Reading the interface of a nanobody against a phenylacetic acid degradation-related protein

The starting design is a nanobody (VHH) of 113 residues, set against a phenylacetic acid degradation-related protein from Bacillota. The target sequence may represent a single domain.

Target: METWLVNKVEELFKNNPLSSRLDINILSLGHGEVTMSMPITNEIHTNVYGFIHGGSFSTLADSVMGVACLTVGKLVVTSDMSVKFISNSKTSPEIIGLGKIIHNGKNLIITEAEIRDKNQHLLVKAQGSYFVQGSIEKASLL

Starting design: QVQLVESGGGLVQPGRSLRLSCAASGYDIRLSAVAWYRQAPGKQRELVASIYISGRTKYADSVKGRFTISRDNGKNTVYLQMNSLKPEDTAVYYCNVEALGYWGQGTQVTVSS

Computed backbone of the complex, before any changes:
Amino acid sequence: METWLVNKVEELFKNNPLSSRLDINILSLGHGEVTMSMPITNEIHTNVYGFIHGGSFSTLADSVMGVACLTVGKLVVTSDMSVKFISNSKTSPEIIGLGKIIHNGKNLIITEAEIRDKNQHLLVKAQGSYFVQGSIEKASLL
Amino acid sequence: QVQLVESGGGLVQPGRSLRLSCAASGYDIRLSAVAWYRQAPGKQRELVASIYISGRTKYADSVKGRFTISRDNGKNTVYLQMNSLKPEDTAVYYCNVEALGYWGQGTQVTVSS
Repeated sequence: METWLVNKVEELFKNNPLSSRLDINILSLGHGEVTMSMPITNEIHTNVYGFIHGGSFSTLADSVMGVACLTVGKLVVTSDMSVKFISNSKTSPEIIGLGKIIHNGKNLIITEAEIRDKNQHLLVKAQGSYFVQGSIEKASLL
Repeated sequence: QVQLVESGGGLVQPGRSLRLSCAASGYDIRLSAVAWYRQAPGKQRELVASIYISGRTKYADSVKGRFTISRDNGKNTVYLQMNSLKPEDTAVYYCNVEALGYWGQGTQVTVSS
């Protein structure tokens, strides 16, 4: 990835209010592949029983899949997302999401995601579709 | 072939400073968060500091205000400035490309009178 695209992807993600409020961080950017972390803070990321909230999982999954589209230079909105909640963790201080493009279509991008704890135990599998709204432009930095 | 090479460790007196370097080759550190970890004898490896692609940083409570992580993307290098060193900072220090599991071989830091 070129430096200008890395900077643009990070700037776009940084300005996302929901991911910022959940303290989601980009760990790595590749071509059509993204890894992110999300800390698990009680009363922010957990339900009333102390389990990780399904919404927290879903936000991390949507983030890694959506940003994967940005890494191939495409601005997107979520069309649909299917999330399978396989397991949960009460003791992990952080969860890690990995998003990958399966199909890079002109108008529709298909992605998948996995979420694991720090011991690499699988917590979530997801798939999503993203409508292409346009291309990321280098000159938009002006 | 990805390599991370730590340097700058040594023996110093309490209250002194060291600057550690982590030079990367075969991988562009602009693409990943990088962290410093440390491991004292008989203890588990612990996170010391992280620097994200955005330049945002995070620190363990035990080093806040004393240690500063930074990166120079042009030199493909990450630094750890360690000020006001204490005996409990004695450890082997490792750099790590977090998401990809690449580790350096470590550099020894010893803080002793």

Residues are numbered sequentially along each chain, not by an antibody scheme. Every structure here is computed, and every effect is a model's judgement of the interface, not a measurement.

The binder sits along the target strand running from Asn25 to Leu29. In its CDR1 loop, Leu31 and Ala33 form backbone hydrogen bonds with the target's Leu29 and Leu27, Ser32 bonds to the Leu27 backbone, and Arg30 reaches Thr3 in a nearby helix. In CDR2, Tyr52 and Ile53 lie against the strand, Ser54 meets the target's helical Glu10, and Arg56 engages its Asp23 and Asn25. Ala99 of CDR3 rests on the target's Leu27 and Thr35.

Each mutant is built from, and compared with, the best design so far, called the parent.

1. Problem: What happens with phenylalanine in place of Leu31 and threonine in place of Ser54? In the parent, Leu31 pairs its backbone with the target's Leu29, and Ser54 lies against the target's Glu10. Solution: The mutant ranks lower, and the parent stays. The model cannot place it with confidence, so there are no new contacts to read. Both side chains grow and either might crowd the interface, but the mutations come together and neither can be singled out.

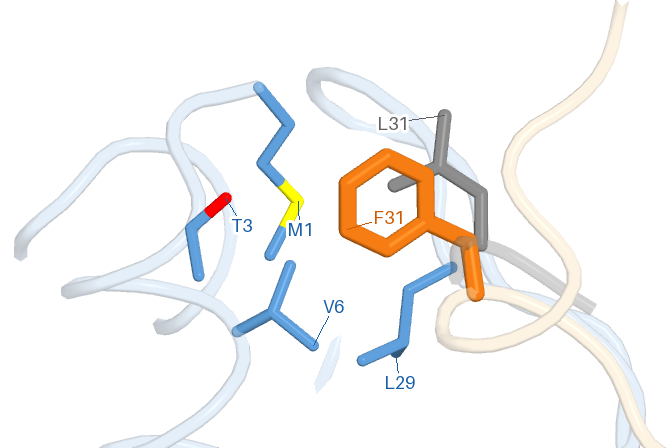
Phenylalanine in place of Leu31 near the target's Met1, Thr3, Val6 and Leu29, with the old side chain gray, the new one orange and target residues blue. Dashes in these pictures mark polar contacts in a single prediction; the description keeps to bonds found in a majority of the models.

2. Problem: How does lysine in place of Leu31 fare? The leucine's contact is its main-chain hydrogen bond to the target's Leu29. Solution: This mutant is less likely to bind, by the model, and is set aside. No reliable pose emerges. Lysine has the same backbone groups, so the side chain evidently matters too, perhaps because a charge is poorly suited to the neighbourhood of the target's nonpolar Val6 and Leu29.

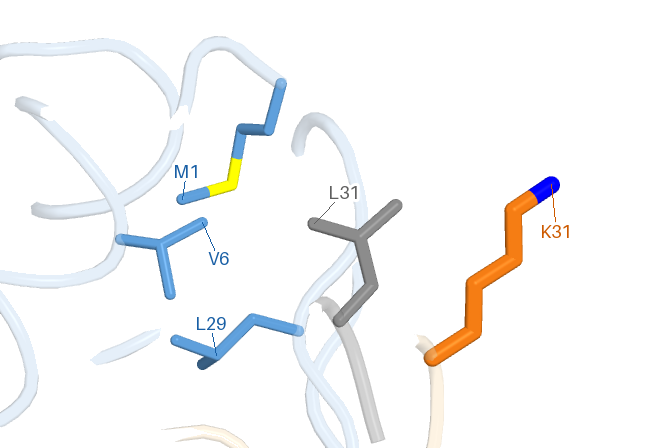
Lysine in place of Leu31, with the target's Met1, Val6 and Leu29.

3. Problem: What follows from phenylalanine in place of Tyr52 together with proline in place of Lys58? Tyr52 lies over the target's Asn25 and Leu27, while Lys58 only grazes its Asp23 and Asn25. Solution: The pair is predicted to diminish binding and is dropped. The mutant's position on the target is uncertain. One mutation removes a hydroxyl, while the other removes a positive charge and constrains the backbone, and either could be responsible.

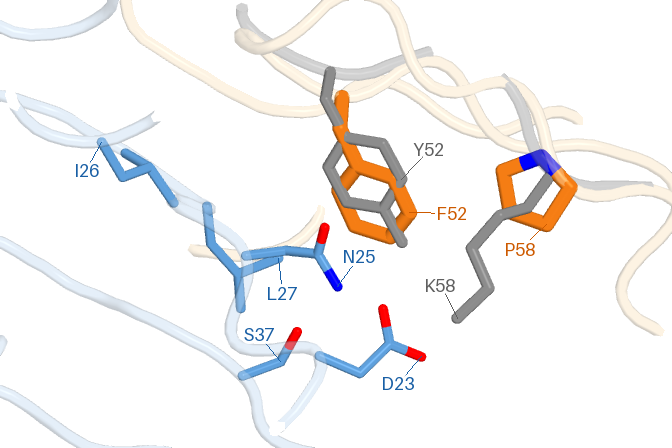
Phenylalanine in place of Tyr52 and proline in place of Lys58, with target residues including Asp23, Asn25 and Leu27.

4. Problem: What is the effect of proline in place of Ser54? The serine sits against Glu10 on the target's helix. Solution: The ranking is essentially unchanged, so the parent remains. Pro54 touches the target's Phe13 and Lys14, and the binder's Ile53 takes up the contact with Glu10, while its Ala99 loses touch with Thr35. The gains and losses may simply cancel.

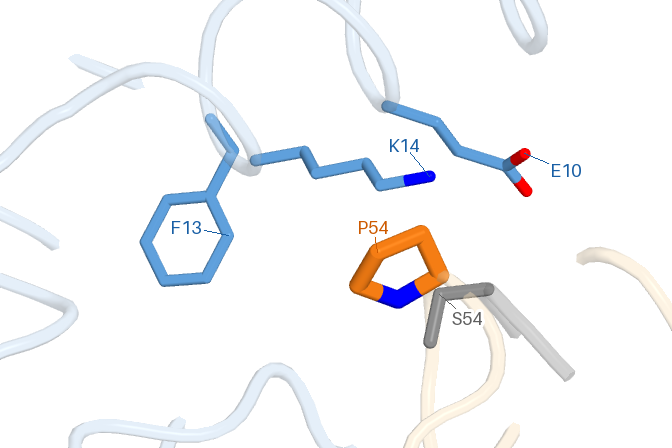
Proline in place of Ser54, with the target's Glu10, Phe13 and Lys14.

5. Problem: What does tyrosine in place of Leu100 do? This CDR3 leucine has no consistent contact with the target. Solution: The modelled interface improves, and the mutant becomes the parent. Tyr100 leans against the target's Ser28 and forms a hydrogen bond with it, and the binder's Ile53 also gains a contact with Glu10. Tyrosine probably suits this spot because it offers both reach and a polar tip to a small polar residue that leucine leaves unused.

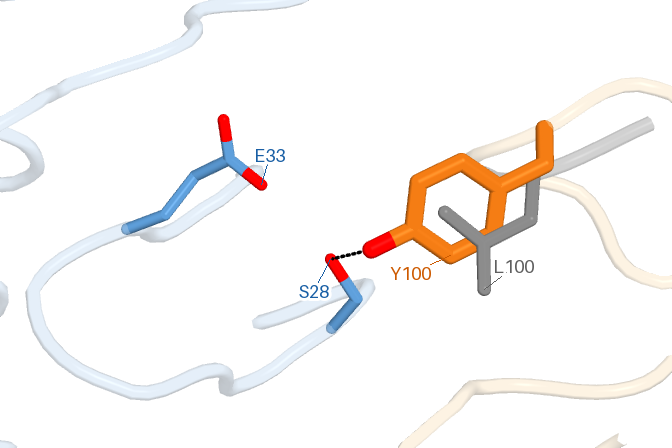
Tyrosine in place of Leu100, with the target's Ser28 and Glu33.

6. Problem: How does the new parent respond to aspartate in place of Arg30? Here the arginine forms hydrogen bonds with the target's Thr3 and the backbone of its Met1. Solution: The result is a poorer predicted binder, and Arg30 stays. Asp30 makes no lasting contact with the target. It is much shorter than arginine and cannot donate hydrogen bonds when charged, which likely explains why the link to the target's N-terminus disappears.

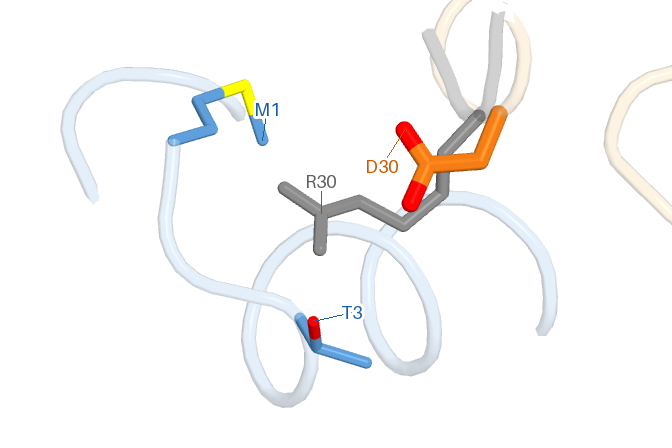
Aspartate in place of Arg30, with the target's Met1 and Thr3.

7. Problem: What comes of phenylalanine in place of Arg56? The arginine forms a salt bridge with the target's Asp23 and a hydrogen bond with its Asn25. Solution: The mutant ranks below the parent and is not kept. The model finds no dependable way to seat it. A nonpolar ring can supply neither interaction, so the loss of a partner for this polar, acidic patch is a plausible cause.

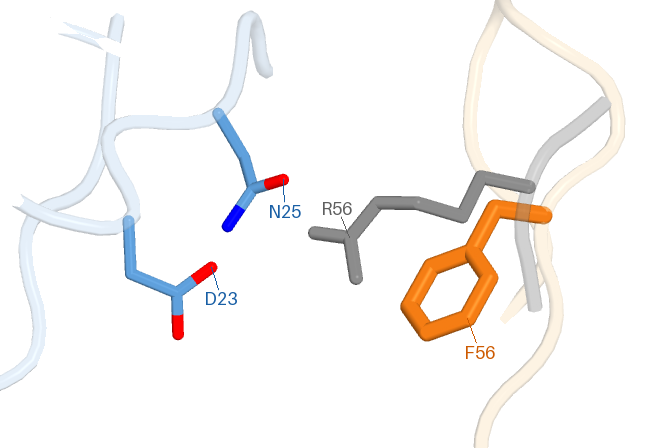
Phenylalanine in place of Arg56, with the target's Asp23 and Asn25.

8. Problem: What about valine in place of Ser32? In the current parent, the serine only brushes the target's Leu27 and Ser28. Solution: The mutation is predicted to boost binding greatly, and it is carried forward alongside Tyr100. Val32 nestles against the target's Ser28. Elsewhere in the binder, Glu98 comes to rest on Leu27, and Arg30 gives up its bond to the Met1 backbone. A modest nonpolar side chain seems to fill space beside the strand that serine leaves open.

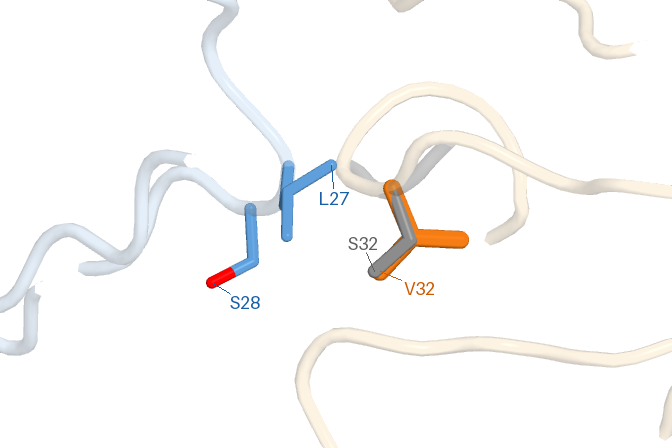
Valine in place of Ser32, with the target's Leu27 and Ser28.

9. Problem: How does isoleucine in place of Arg30 compare? The arginine now holds a hydrogen bond to the target's Thr3. Solution: The modelled interface deteriorates, so the parent is retained. Ile30 still touches Thr3, but without the hydrogen bond. Taken with the aspartate mutant, this suggests that the position favors a long hydrogen-bond donor and that nonpolar contact alone does not replace one.

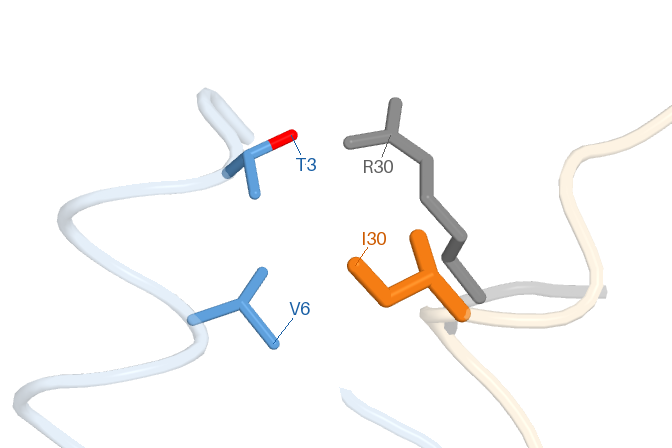
Isoleucine in place of Arg30, with the target's Thr3 and Val6.

10. Problem: What results from arginine in place of Tyr52 and phenylalanine in place of Glu98? Tyr52 rests on the target's Asn25. Glu98 lies against its Leu27, close to the like charge of its Glu94. Solution: This mutant is far less likely to bind, by the model, and is discarded. Its pose is too uncertain to interpret. Any benefit of removing the charge clash may be outweighed by a bulky ring at 98 or by the loss of Tyr52, and these cannot be told apart.

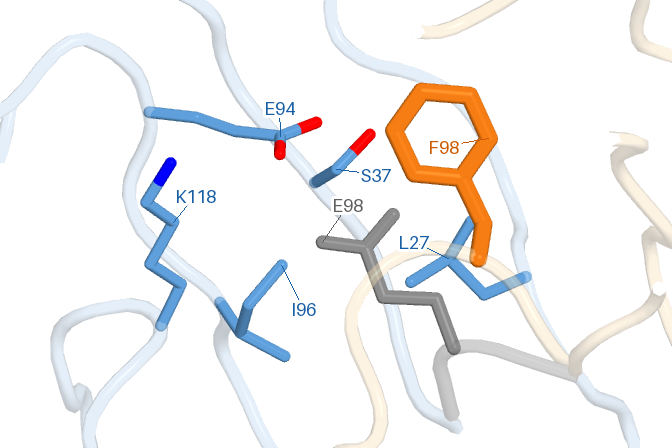
Phenylalanine in place of Glu98, with target residues including Leu27, Glu94 and Ile96.

11. Problem: What changes with isoleucine in place of Leu31? The leucine still shares a backbone hydrogen bond with the target's Leu29. Solution: The mutant ranks lower, and Leu31 stays. Ile31 keeps that bond and adds a contact with the target's Val6, so the contacts do not explain the drop. Since isoleucine and lysine each fall short on their own, leucine's particular shape may matter as well as its nonpolar character.

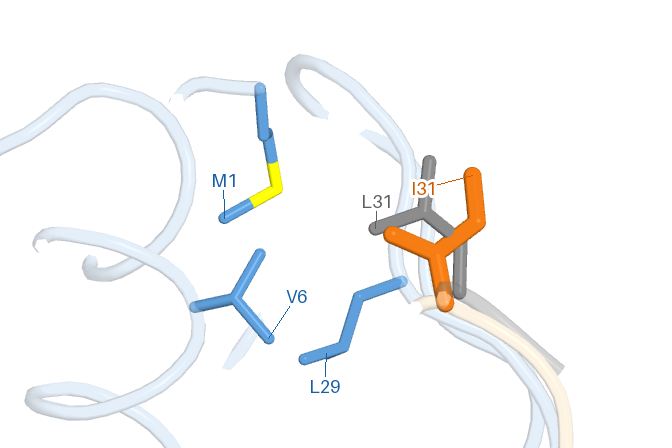
Isoleucine in place of Leu31, with the target's Met1, Val6 and Leu29.

12. Problem: How does the design fare with leucine in place of Val32 and proline in place of Glu98? Val32 sits against the target's Ser28, and Glu98 touches its Leu27 while lying near its acidic Glu94. Solution: The mutant is a better predicted binder and becomes the parent, with both mutations kept. Leu32 maintains the contact with Ser28, and Pro98 the one with Leu27. The binder's Arg30 shifts its hydrogen bond from Thr3 to the Met1 backbone. Relief of the charge repulsion or a fuller fit at 32 could each help, but neither mutation is tested alone.

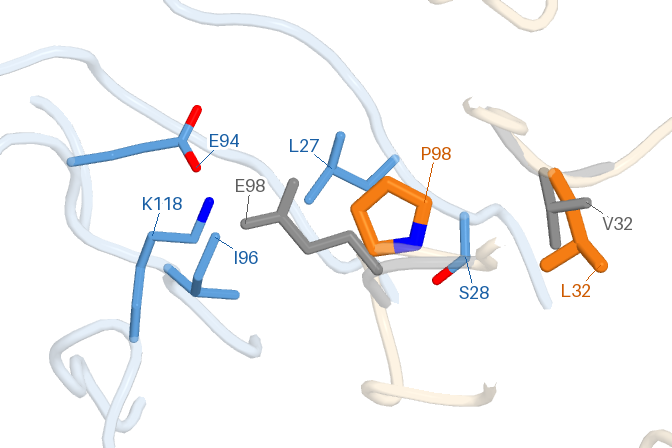
Leucine in place of Val32 and proline in place of Glu98, with target residues including Leu27, Ser28 and Glu94.

13. Problem: What is the effect of phenylalanine in place of Leu32? The leucine lies against the target's Ser28. Solution: The modelled interface deteriorates sharply, and the parent stands. Phe32 still touches Ser28, but the binder's Tyr100 no longer rests against that residue. The two positions share one small patch, and the larger ring probably crowds the tyrosine.

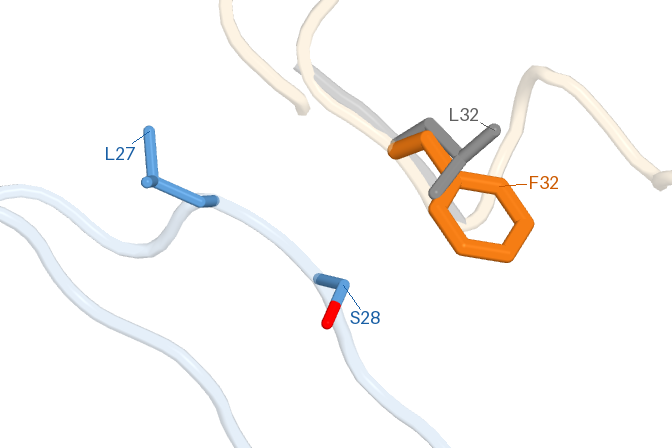
Phenylalanine in place of Leu32, with the target's Leu27 and Ser28.

14. Problem: And what of glycine in place of Leu32, the same residue that covers the target's Ser28? Solution: This mutation is predicted to diminish binding severely and is not adopted. Gly32 hardly reaches the target's Leu27 and Ser28, and the binder's Arg30 loses its bond to the Met1 backbone. Glycine likely leaves a gap and may loosen the loop. The series points to a size window, with glycine and serine too small, phenylalanine too large, and valine and leucine in between.

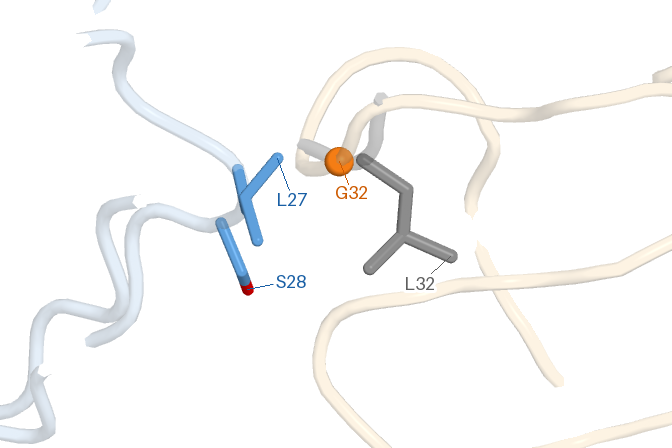
Glycine in place of Leu32, with the target's Leu27 and Ser28.

15. Problem: What happens with histidine in place of Arg56 and serine in place of Tyr100? Arg56 forms a hydrogen bond with the target's Asn25, and Tyr100 both touches and bonds to its Ser28. Solution: The mutant ranks far lower, leaving the parent in place. Neither new residue keeps a stable contact with the target. The binder's Ala99 moves from Leu27 and Thr35 to Ile96, and its Arg30 picks up Thr3, which suggests a shifted pose. Both shorter side chains probably fall short of their partners, though their shares of the loss are unknown.

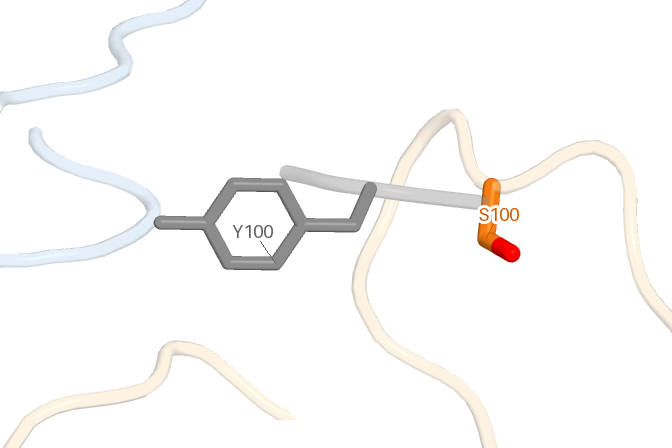
Serine in place of Tyr100, with the parent laid onto the mutant's pose.

The best design overall is mutant 12, which carries leucine in place of Ser32, proline in place of Glu98 and tyrosine in place of Leu100. It is a far better predicted binder than the starting design, and the model is confident in its interface.

Final design: QVQLVESGGGLVQPGRSLRLSCAASGYDIRLLAVAWYRQAPGKQRELVASIYISGRTKYADSVKGRFTISRDNGKNTVYLQMNSLKPEDTAVYYCNVPAYGYWGQGTQVTVSS

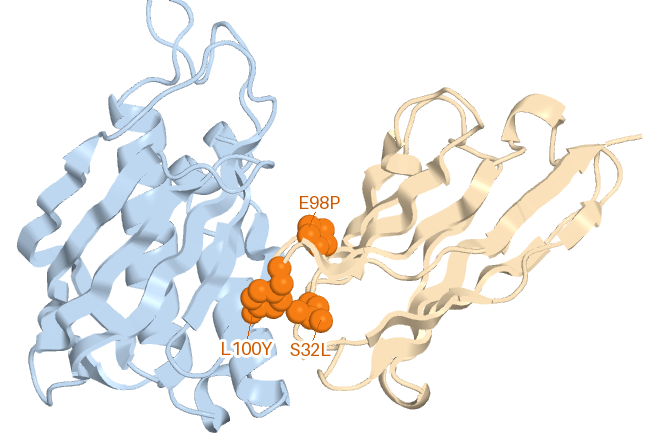
The whole final complex, with the target pale blue, the binder pale orange and the side chains that differ from the start as orange spheres.

What does this target want from a binder? The predictions favor one that pairs with the target's Leu27 to Leu29 strand through the backbones of Leu31 and Ala33, with leucine the preferred side chain at 31. Over the target's Ser28, they favor a medium aliphatic residue at 32 and a tyrosine at 100 that adds both contact and a hydrogen bond. In the best model, the binder's Pro98 and Ala99 cover Leu27, its Ile53 spans Glu10, Ser28 and Leu29, and its Tyr52 rests on Asn25, although none of these is tested alone.

At the polar edges, the predictions favor long hydrogen-bond donors: Arg30 toward the target's N-terminus and Arg56 toward its Asn25, with the binder's Lys58 supplying the salt bridge to Asp23 in the final model. Position 54 tolerates serine or proline. The model disfavors lysine or isoleucine at 31, glycine or phenylalanine at 32, aspartate or isoleucine at 30, and phenylalanine at 56. An acidic residue at 98, near the target's Glu94, may also be worth avoiding, though that evidence comes only from a double mutant.